The target is the FCP1 homology domain-containing protein from Selenomonas ruminantium.

Target sequence: MKVIFLDVDGVLNSAQDGYSIRLKTDSHLKLLQYIVKETGAKIVLSSSWRIGFTPASKNLLARFKEYGLELMDCTPELSSVCRGDEIRKWLNDTECIVENFVILDDEANMAEFTEKNLVQTDTNVGLQEKEATKCIKMLNA

Starting antibody Fv: VH: QVQLQESGAELVRPGASVKLSCKASGYIFTNSAINWVKQRPGQGLEWIGNIYPKDGDTNYNQKFKDKATLTVDKSSNTAYIQLSSPTSEDSAVYYCTRLTIVKSYWGQGTTLTVSA VL: DIQLTQSPALMSASPGEKVTMTCSASSSVLFMYWYQQKPRSSPKPWIYLTSNLRSGVPARFSGSGSGTSYSLTISSMEAEDAATYYCQQDDDDPWTFGGGTKLELK

Predicted complex (target, then binder):
Amino acid sequence: MKVIFLDVDGVLNSAQDGYSIRLKTDSHLKLLQYIVKETGAKIVLSSSWRIGFTPASKNLLARFKEYGLELMDCTPELSSVCRGDEIRKWLNDTECIVENFVILDDEANMAEFTEKNLVQTDTNVGLQEKEATKCIKMLNA
Amino acid sequence: QVQLQESGAELVRPGASVKLSCKASGYIFTNSAINWVKQRPGQGLEWIGNIYPKDGDTNYNQKFKDKATLTVDKSSNTAYIQLSSPTSEDSAVYYCTRLTIVKSYWGQGTTLTVSA
Amino acid sequence: DIQLTQSPALMSASPGEKVTMTCSASSSVLFMYWYQQKPRSSPKPWIYLTSNLRSGVPARFSGSGSGTSYSLTISSMEAEDAATYYCQQDDDDPWTFGGGTKLELK
Repeated sequence: MKVIFLDVDGVLNSAQDGYSIRLKTDSHLKLLQYIVKETGAKIVLSSSWRIGFTPASKNLLARFKEYGLELMDCTPELSSVCRGDEIRKWLNDTECIVENFVILDDEANMAEFTEKNLVQTDTNVGLQEKEATKCIKMLNA
Repeated sequence: QVQLQESGAELVRPGASVKLSCKASGYIFTNSAINWVKQRPGQGLEWIGNIYPKDGDTNYNQKFKDKATLTVDKSSNTAYIQLSSPTSEDSAVYYCTRLTIVKSYWGQGTTLTVSA
Repeated sequence: DIQLTQSPALMSASPGEKVTMTCSASSSVLFMYWYQQKPRSSPKPWIYLTSNLRSGVPARFSGSGSGTSYSLTISSMEAEDAATYYCQQDDDDPWTFGGGTKLELK
């Protein structure tokens, strides 16, 4: 399978929309939908939005449903400073064969995955066409 | 691995207060609520309430607000349910659960028997 | 409170038969969760977010629905599928569960 490790803040929202917990900027969701359509990738949430049942997490699920997007799983919660460590544990623990993956995130440091797997967004504007094109190329390689 | 390990079966007399435990492991205990669910023999499932370990905040099903008290001990990653003035109506299996945005995790359940 | 009504309360099926059971909500919910419970066992999470199977759940199971109407389907009944199935919502507090559908092997 192909996997997208997805952040929310700075990806599906941005500084430009005030980091909307309603995810009001449709273009980010449309681009994510496009990536999934072109690759068949599964989405694993790596965001702090995966923690607890909150209005934000329910809004995420409602917006996903609106675009026909599915959340397969979340990365485990570790006492670490690096999201890359949580992604590594998910990859080690999964029973699925992961043929390709990307990390779609506005943060720069993903441990050993930074150079080969990170597609970094600009938190000021969120997910744009250039990041979506890069995700598709990396997932279909 | 996420695990919720509940205390062993209890046999109590009516009116004798009882406290059941749920020890959590495999995740950061303060990051999500522990929920409690009751199942009487041969019957369905009822949500009792939850507790957020970070600040001790609780939400109760109105049916249970005068019966159950939920607490946590953050130092031992353990959640508790205390049942006041137990009656035969309180004889049930009590489950602790944790829900993430996508998955739920359940303890094995604790059987409470309240006898005359 | 959101009430969940499961139908039928009791059903039986022969090996190979298609099984469908329903869960109706008193008001609209975003998602439905399903649990399988066998005698003397805890409820096992089975289907989450309406249609997603938990790890280890056979592919013959499926979930569907939206709004107030949800269903669980087994495409071809097997002996091990005999159990009680509960639906659950977490859209609003209190969490509520359906009364269960007991599925027996004919």

Every structure and every change in binding described here was predicted by computer, not measured.

The first variant changed heavy-chain I to S at position 28 and I to D at position 101 (numbering runs sequentially along each chain). I28 had rested against target E77 and L78, while I101, in CDR-H3, sat among target L45, R50, S57, L61 and L71. The pair was strongly disfavored by the calculation. No reliable bound arrangement emerged. Burying a carboxylate among leucines was a plausible cause, although the loss of I28 could also have contributed.

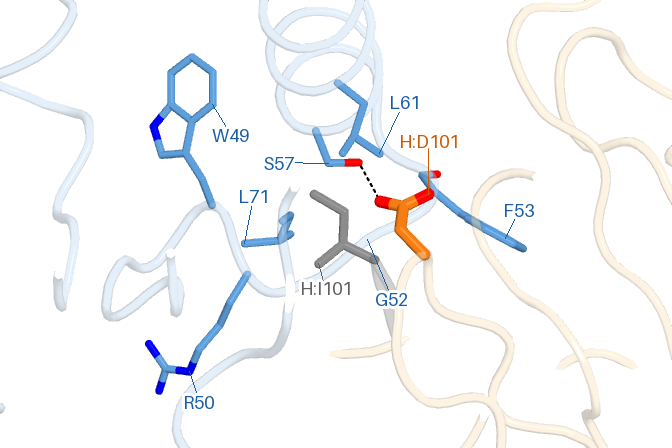
Heavy-chain I to D at position 101, with the old side chain in gray, the new one in orange and target residues including R50, L61 and L71 in blue. Dashes in these pictures mark polar contacts in a single prediction; a bond that most other predictions lack is treated as absent in the text.

Next came heavy-chain N to D at position 31 and L to P at position 99. N31 had touched target I51 and E77, and L99 had leaned on target F53. This variant ranked about level with the starting design, which remained the incumbent. P99 still met F53 and D31 still met I51, but neither D31 nor heavy-chain I28 reached E77, suggesting that those contacts with the glutamate mattered little.

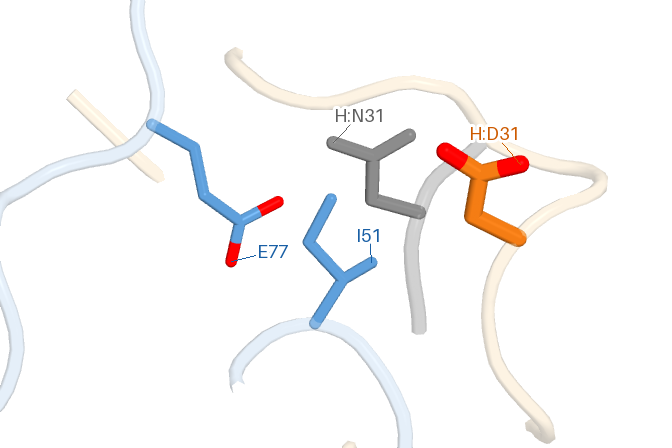
Heavy-chain N to D at position 31, beside target I51 and E77.

Heavy-chain Y to F at position 27 was paired with light-chain Y to F at position 33. These tyrosines had only grazed target E77 and F53, respectively. Predicted binding was essentially unchanged, and neither substitution was kept. Each phenylalanine settled more fully against its partner, and heavy-chain I101 gained a main-chain hydrogen bond with target R50. Apparently neither hydroxyl was essential.

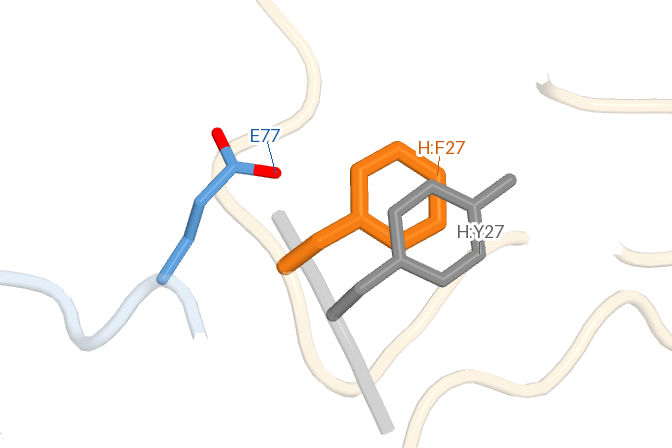
Heavy-chain Y to F at position 27, beside target E77.

Heavy-chain Y to E at position 27 then replaced the same CDR-H1 ring that brushed target E77. The variant was predicted to bind worse and could not be placed on the target with confidence. Since phenylalanine had been tolerated, the likely problem was the loss of the ring, repulsion between neighboring glutamates, or both.

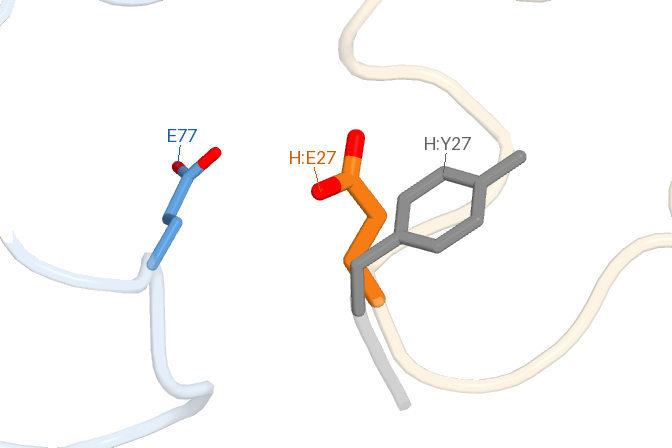
Heavy-chain Y to E at position 27, beside target E77.

In CDR-H3, heavy-chain L to S at position 99 was combined with V to R at position 102. L99 had contacted target F53, and V102 had fitted against target L71, D73 and C74. The modelled interaction got much weaker, leaving no trustworthy structure to inspect. Arginine might have paired with D73 in principle, but it may have been too long for a site that held valine. This variant alone could not separate the two substitutions.

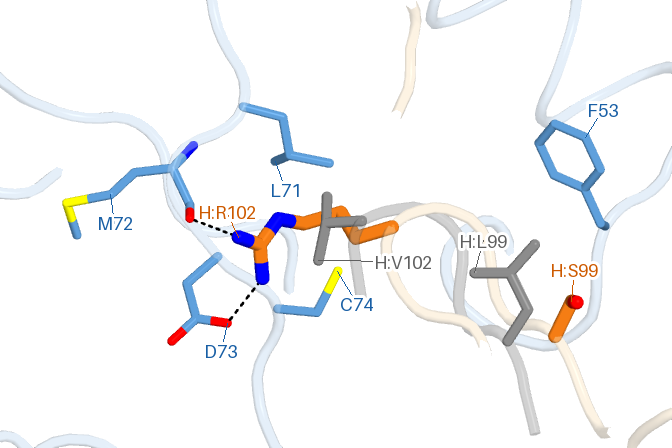
Heavy-chain V to R at position 102 and L to S at position 99, with target F53, L71, M72, D73 and C74.

Heavy-chain L to S at position 99 was then made alone, shortening the side chain that lay against target F53. It ranked about the same as the incumbent and was not retained. Serine still touched F53, though heavy-chain I28 lost contact with target E77. Position 99 thus looked permissive, which pointed to R102 as the main liability in the previous variant.

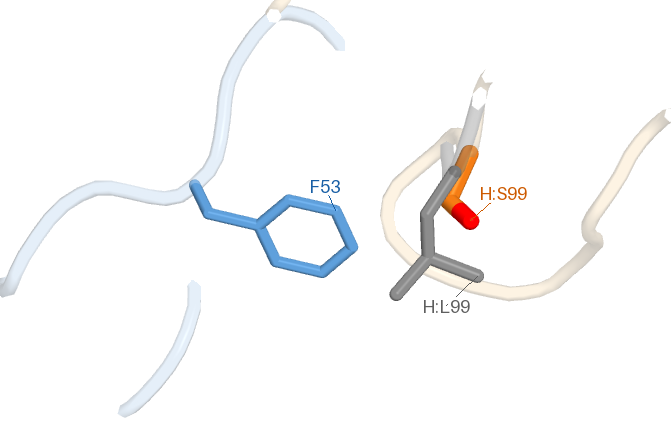
Heavy-chain L to S at position 99, beside target F53.

The next variant carried heavy-chain V to T at position 102 and light-chain F to Y at position 31. V102 had lain against target L71, D73 and C74, and F31, in CDR-L1, against the target's helical residues L61 and K65. Together they were expected to enhance affinity greatly, and this became the incumbent.

T102, similar in shape to valine, kept the same neighbors. Y31 preserved the ring's contacts and added a hydrogen bond to the backbone of L61. Elsewhere, heavy-chain R98 gained a hydrogen bond to the backbone of target I51 and light-chain L49 reached target L71, while heavy-chain I28 left target E77. The tyrosine hydroxyl was an attractive explanation, but this comparison did not isolate it.

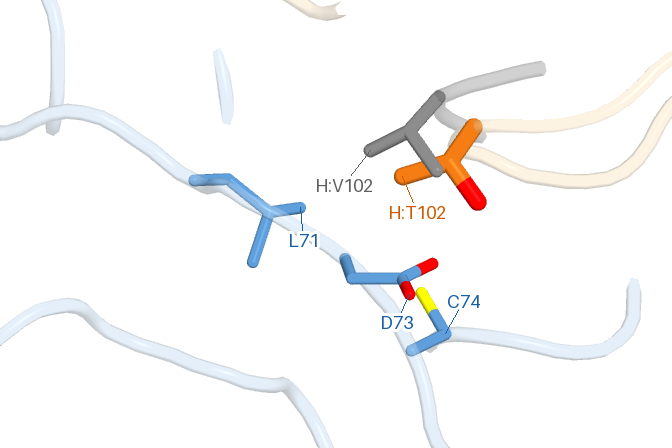
Heavy-chain V to T at position 102, with target L71, D73 and C74.

On that background came heavy-chain T to D at position 100 and light-chain N to G at position 52. T100 had touched target I51, and N52 had hydrogen-bonded to the backbone of target L71. The variant ranked better, so both substitutions were carried forward.

D100 stayed against I51 and formed a hydrogen bond to the backbone of target G52, whereas light-chain G52 made no lasting contact. In the heavy chain, I101 traded target L45 for F53 and C74, K103 hydrogen-bonded to the backbone of C74, and N31 and R98 let go of I51. A better-seated CDR-H3 may have outweighed these losses, though either substitution could have been responsible.

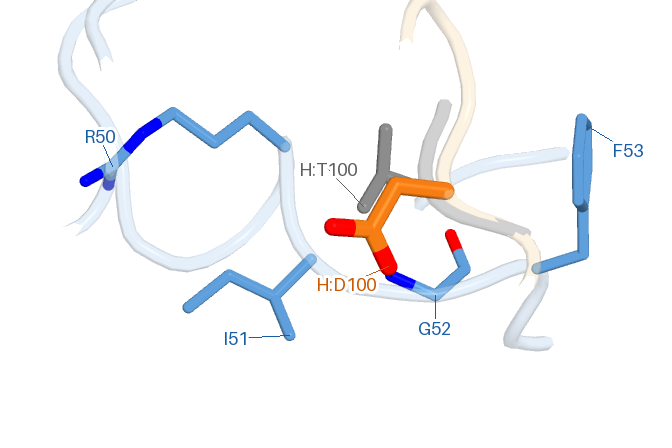
Heavy-chain T to D at position 100, with target R50, I51, G52 and F53.

Light-chain Y to F at position 31 restored the original residue where tyrosine had both touched target L61 and hydrogen-bonded to its backbone. This was predicted to bind far worse than the incumbent. Phenylalanine still contacted L61 but could not make the bond, and several CDR-H3 contacts rearranged. Because only the hydroxyl had been removed, this was good evidence for its importance in the model.

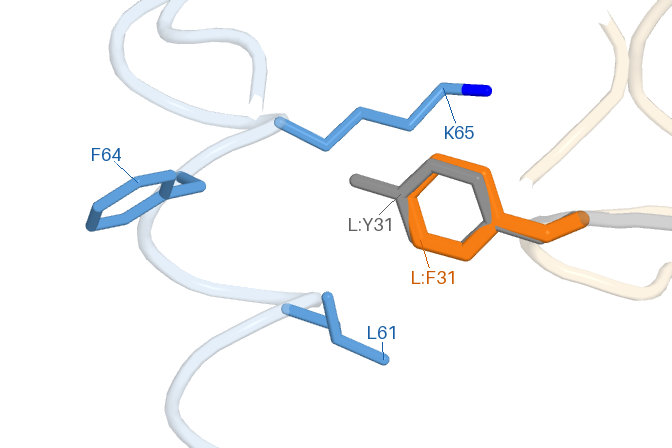
Light-chain Y to F at position 31, with target L61, F64 and K65.

Light-chain Y to I at position 31 put a branched aliphatic group in place of the same tyrosine on target L61. It was expected to reduce affinity sharply. Isoleucine only skimmed target F53 and L61, and heavy-chain D100 lost its hold on target I51 and G52. Hydrophobicity alone seemed unable to replace tyrosine's reach and hydrogen bond.

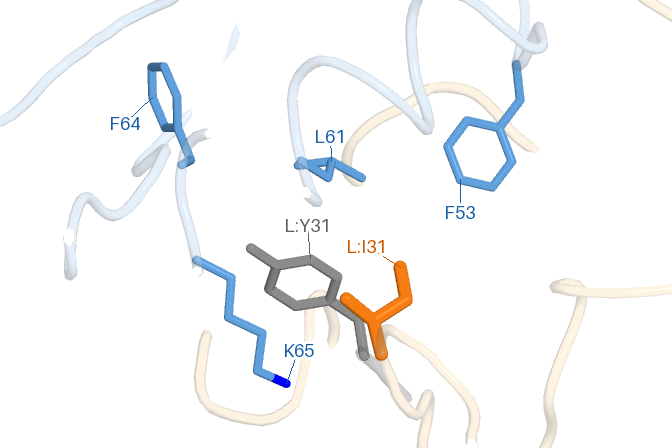
Light-chain Y to I at position 31, with target F53, L61, F64 and K65.

Heavy-chain D to N at position 100 was tried with light-chain Y to W at position 31. D100 had engaged target I51 and the backbone of G52, while Y31 had held target L61. The calculation strongly disfavored the combination. N100 made only glancing contacts, and W31 met L61 without the hydrogen bond. Light-chain Y33 and W95 also came away from target F53. Both new side chains could donate hydrogen bonds, but they apparently did not suit these backbone sites, and their shares of the loss were unresolved.

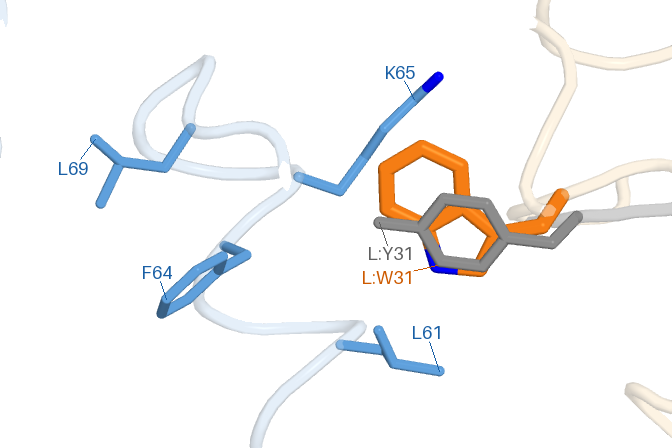
Light-chain Y to W at position 31, with target L61, F64, K65 and L69.

Another variant joined heavy-chain Y to L at position 27 with light-chain Y to L at position 48. Y27 had lightly touched target E77, and Y48, a framework residue, had hydrogen-bonded to the backbone of target M72. It ranked far worse, and the incumbent stood. Neither leucine kept a stable contact, and the antibody shifted, breaking the salt bridge between heavy-chain R98 and target E77 and pulling heavy-chain D100 off its partners. Losing the Y48 hydroxyl was a reasonable suspect, but position 27 had lost its ring too.

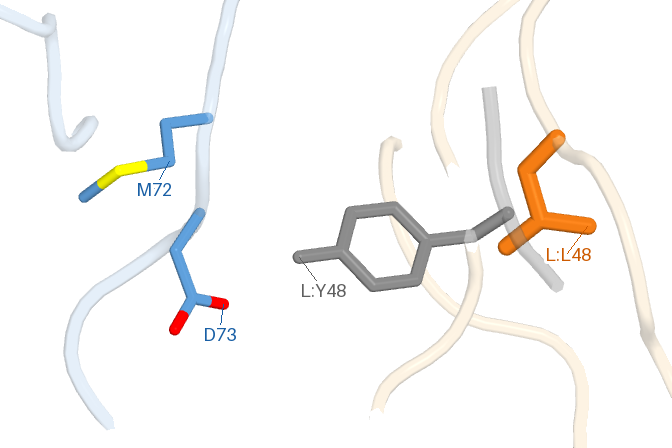
Light-chain Y to L at position 48, with target M72 and D73.

Light-chain D to F at position 90 altered a CDR-L3 residue that had touched target F53 and used its own backbone to hydrogen-bond with target K58. The modelled interaction got stronger, making this the new incumbent. F90 lay against F53, and the bond to K58 was gone. An aromatic ring probably made a better neighbor for F53 than a carboxylate, which is costly to shield from water.

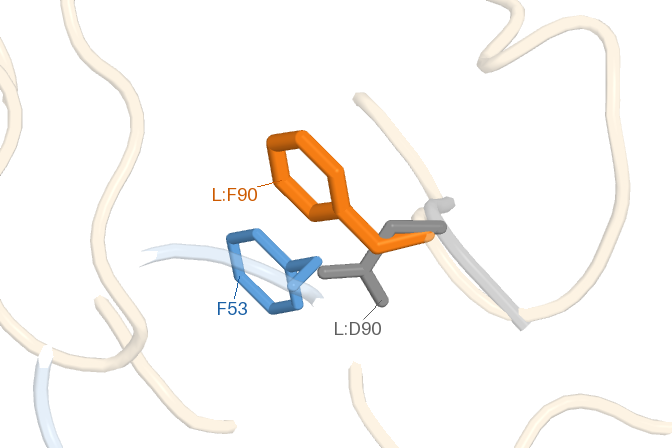
Light-chain D to F at position 90, beside target F53.

Light-chain Y to W at position 33 enlarged another ring resting on target F53. Predicted affinity stayed about the same, so tyrosine remained. Tryptophan contacted the same partner, and its extra surface appeared to add nothing.

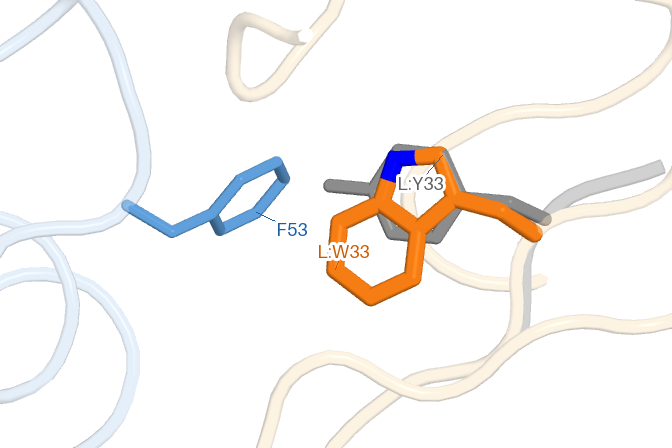
Light-chain Y to W at position 33, beside target F53.

The best design overall carried heavy-chain D100 and T102 with light-chain Y31, G52 and F90. It was predicted to bind far better than the starting antibody, with a confidently modelled interface.

Final sequence: VH: QVQLQESGAELVRPGASVKLSCKASGYIFTNSAINWVKQRPGQGLEWIGNIYPKDGDTNYNQKFKDKATLTVDKSSNTAYIQLSSPTSEDSAVYYCTRLDITKSYWGQGTTLTVSA VL: DIQLTQSPALMSASPGEKVTMTCSASSSVLYMYWYQQKPRSSPKPWIYLTSGLRSGVPARFSGSGSGTSYSLTISSMEAEDAATYYCQQFDDDPWTFGGGTKLELK

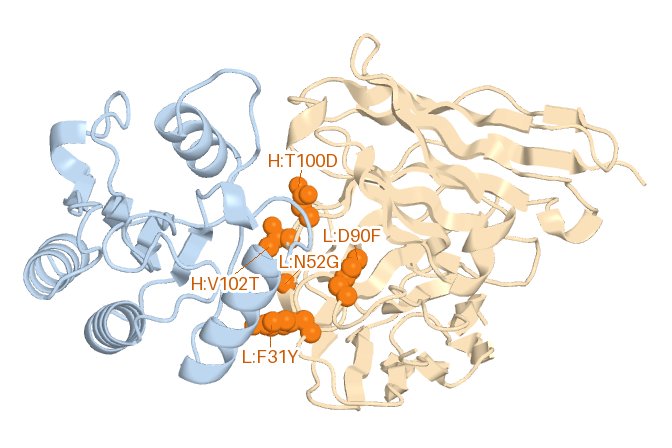
The whole final complex, with the target in pale blue, the binder in pale orange and side chains that differ from the start as orange spheres.

Taken together, the predictions favored a hydrophobic center surrounded by hydrogen bonds to the target's backbone. Heavy-chain I101 occupied that center, against target F53, L61, L71 and C74, while light-chain Y33, F90 and W95 gathered around F53. The clearest preference was for tyrosine at light-chain position 31, bonding to the backbone of target L61. The favored design also had light-chain Y48 and heavy-chain D100 bonding to the backbones of target M72 and G52, a compact residue at heavy-chain position 102, and salt bridges from heavy-chain R98 and K103 to target E77 and D73, although those basic residues were never varied.

Heavy-chain position 99 was forgiving, and light-chain position 33 accepted each aromatic tried. The predictions argued against replacing light-chain Y31 or putting glutamate at heavy-chain position 27. With less certainty, because the substitutions came in pairs, they also argued against arginine at heavy-chain position 102, aspartate at heavy-chain position 101 and the removal of light-chain Y48.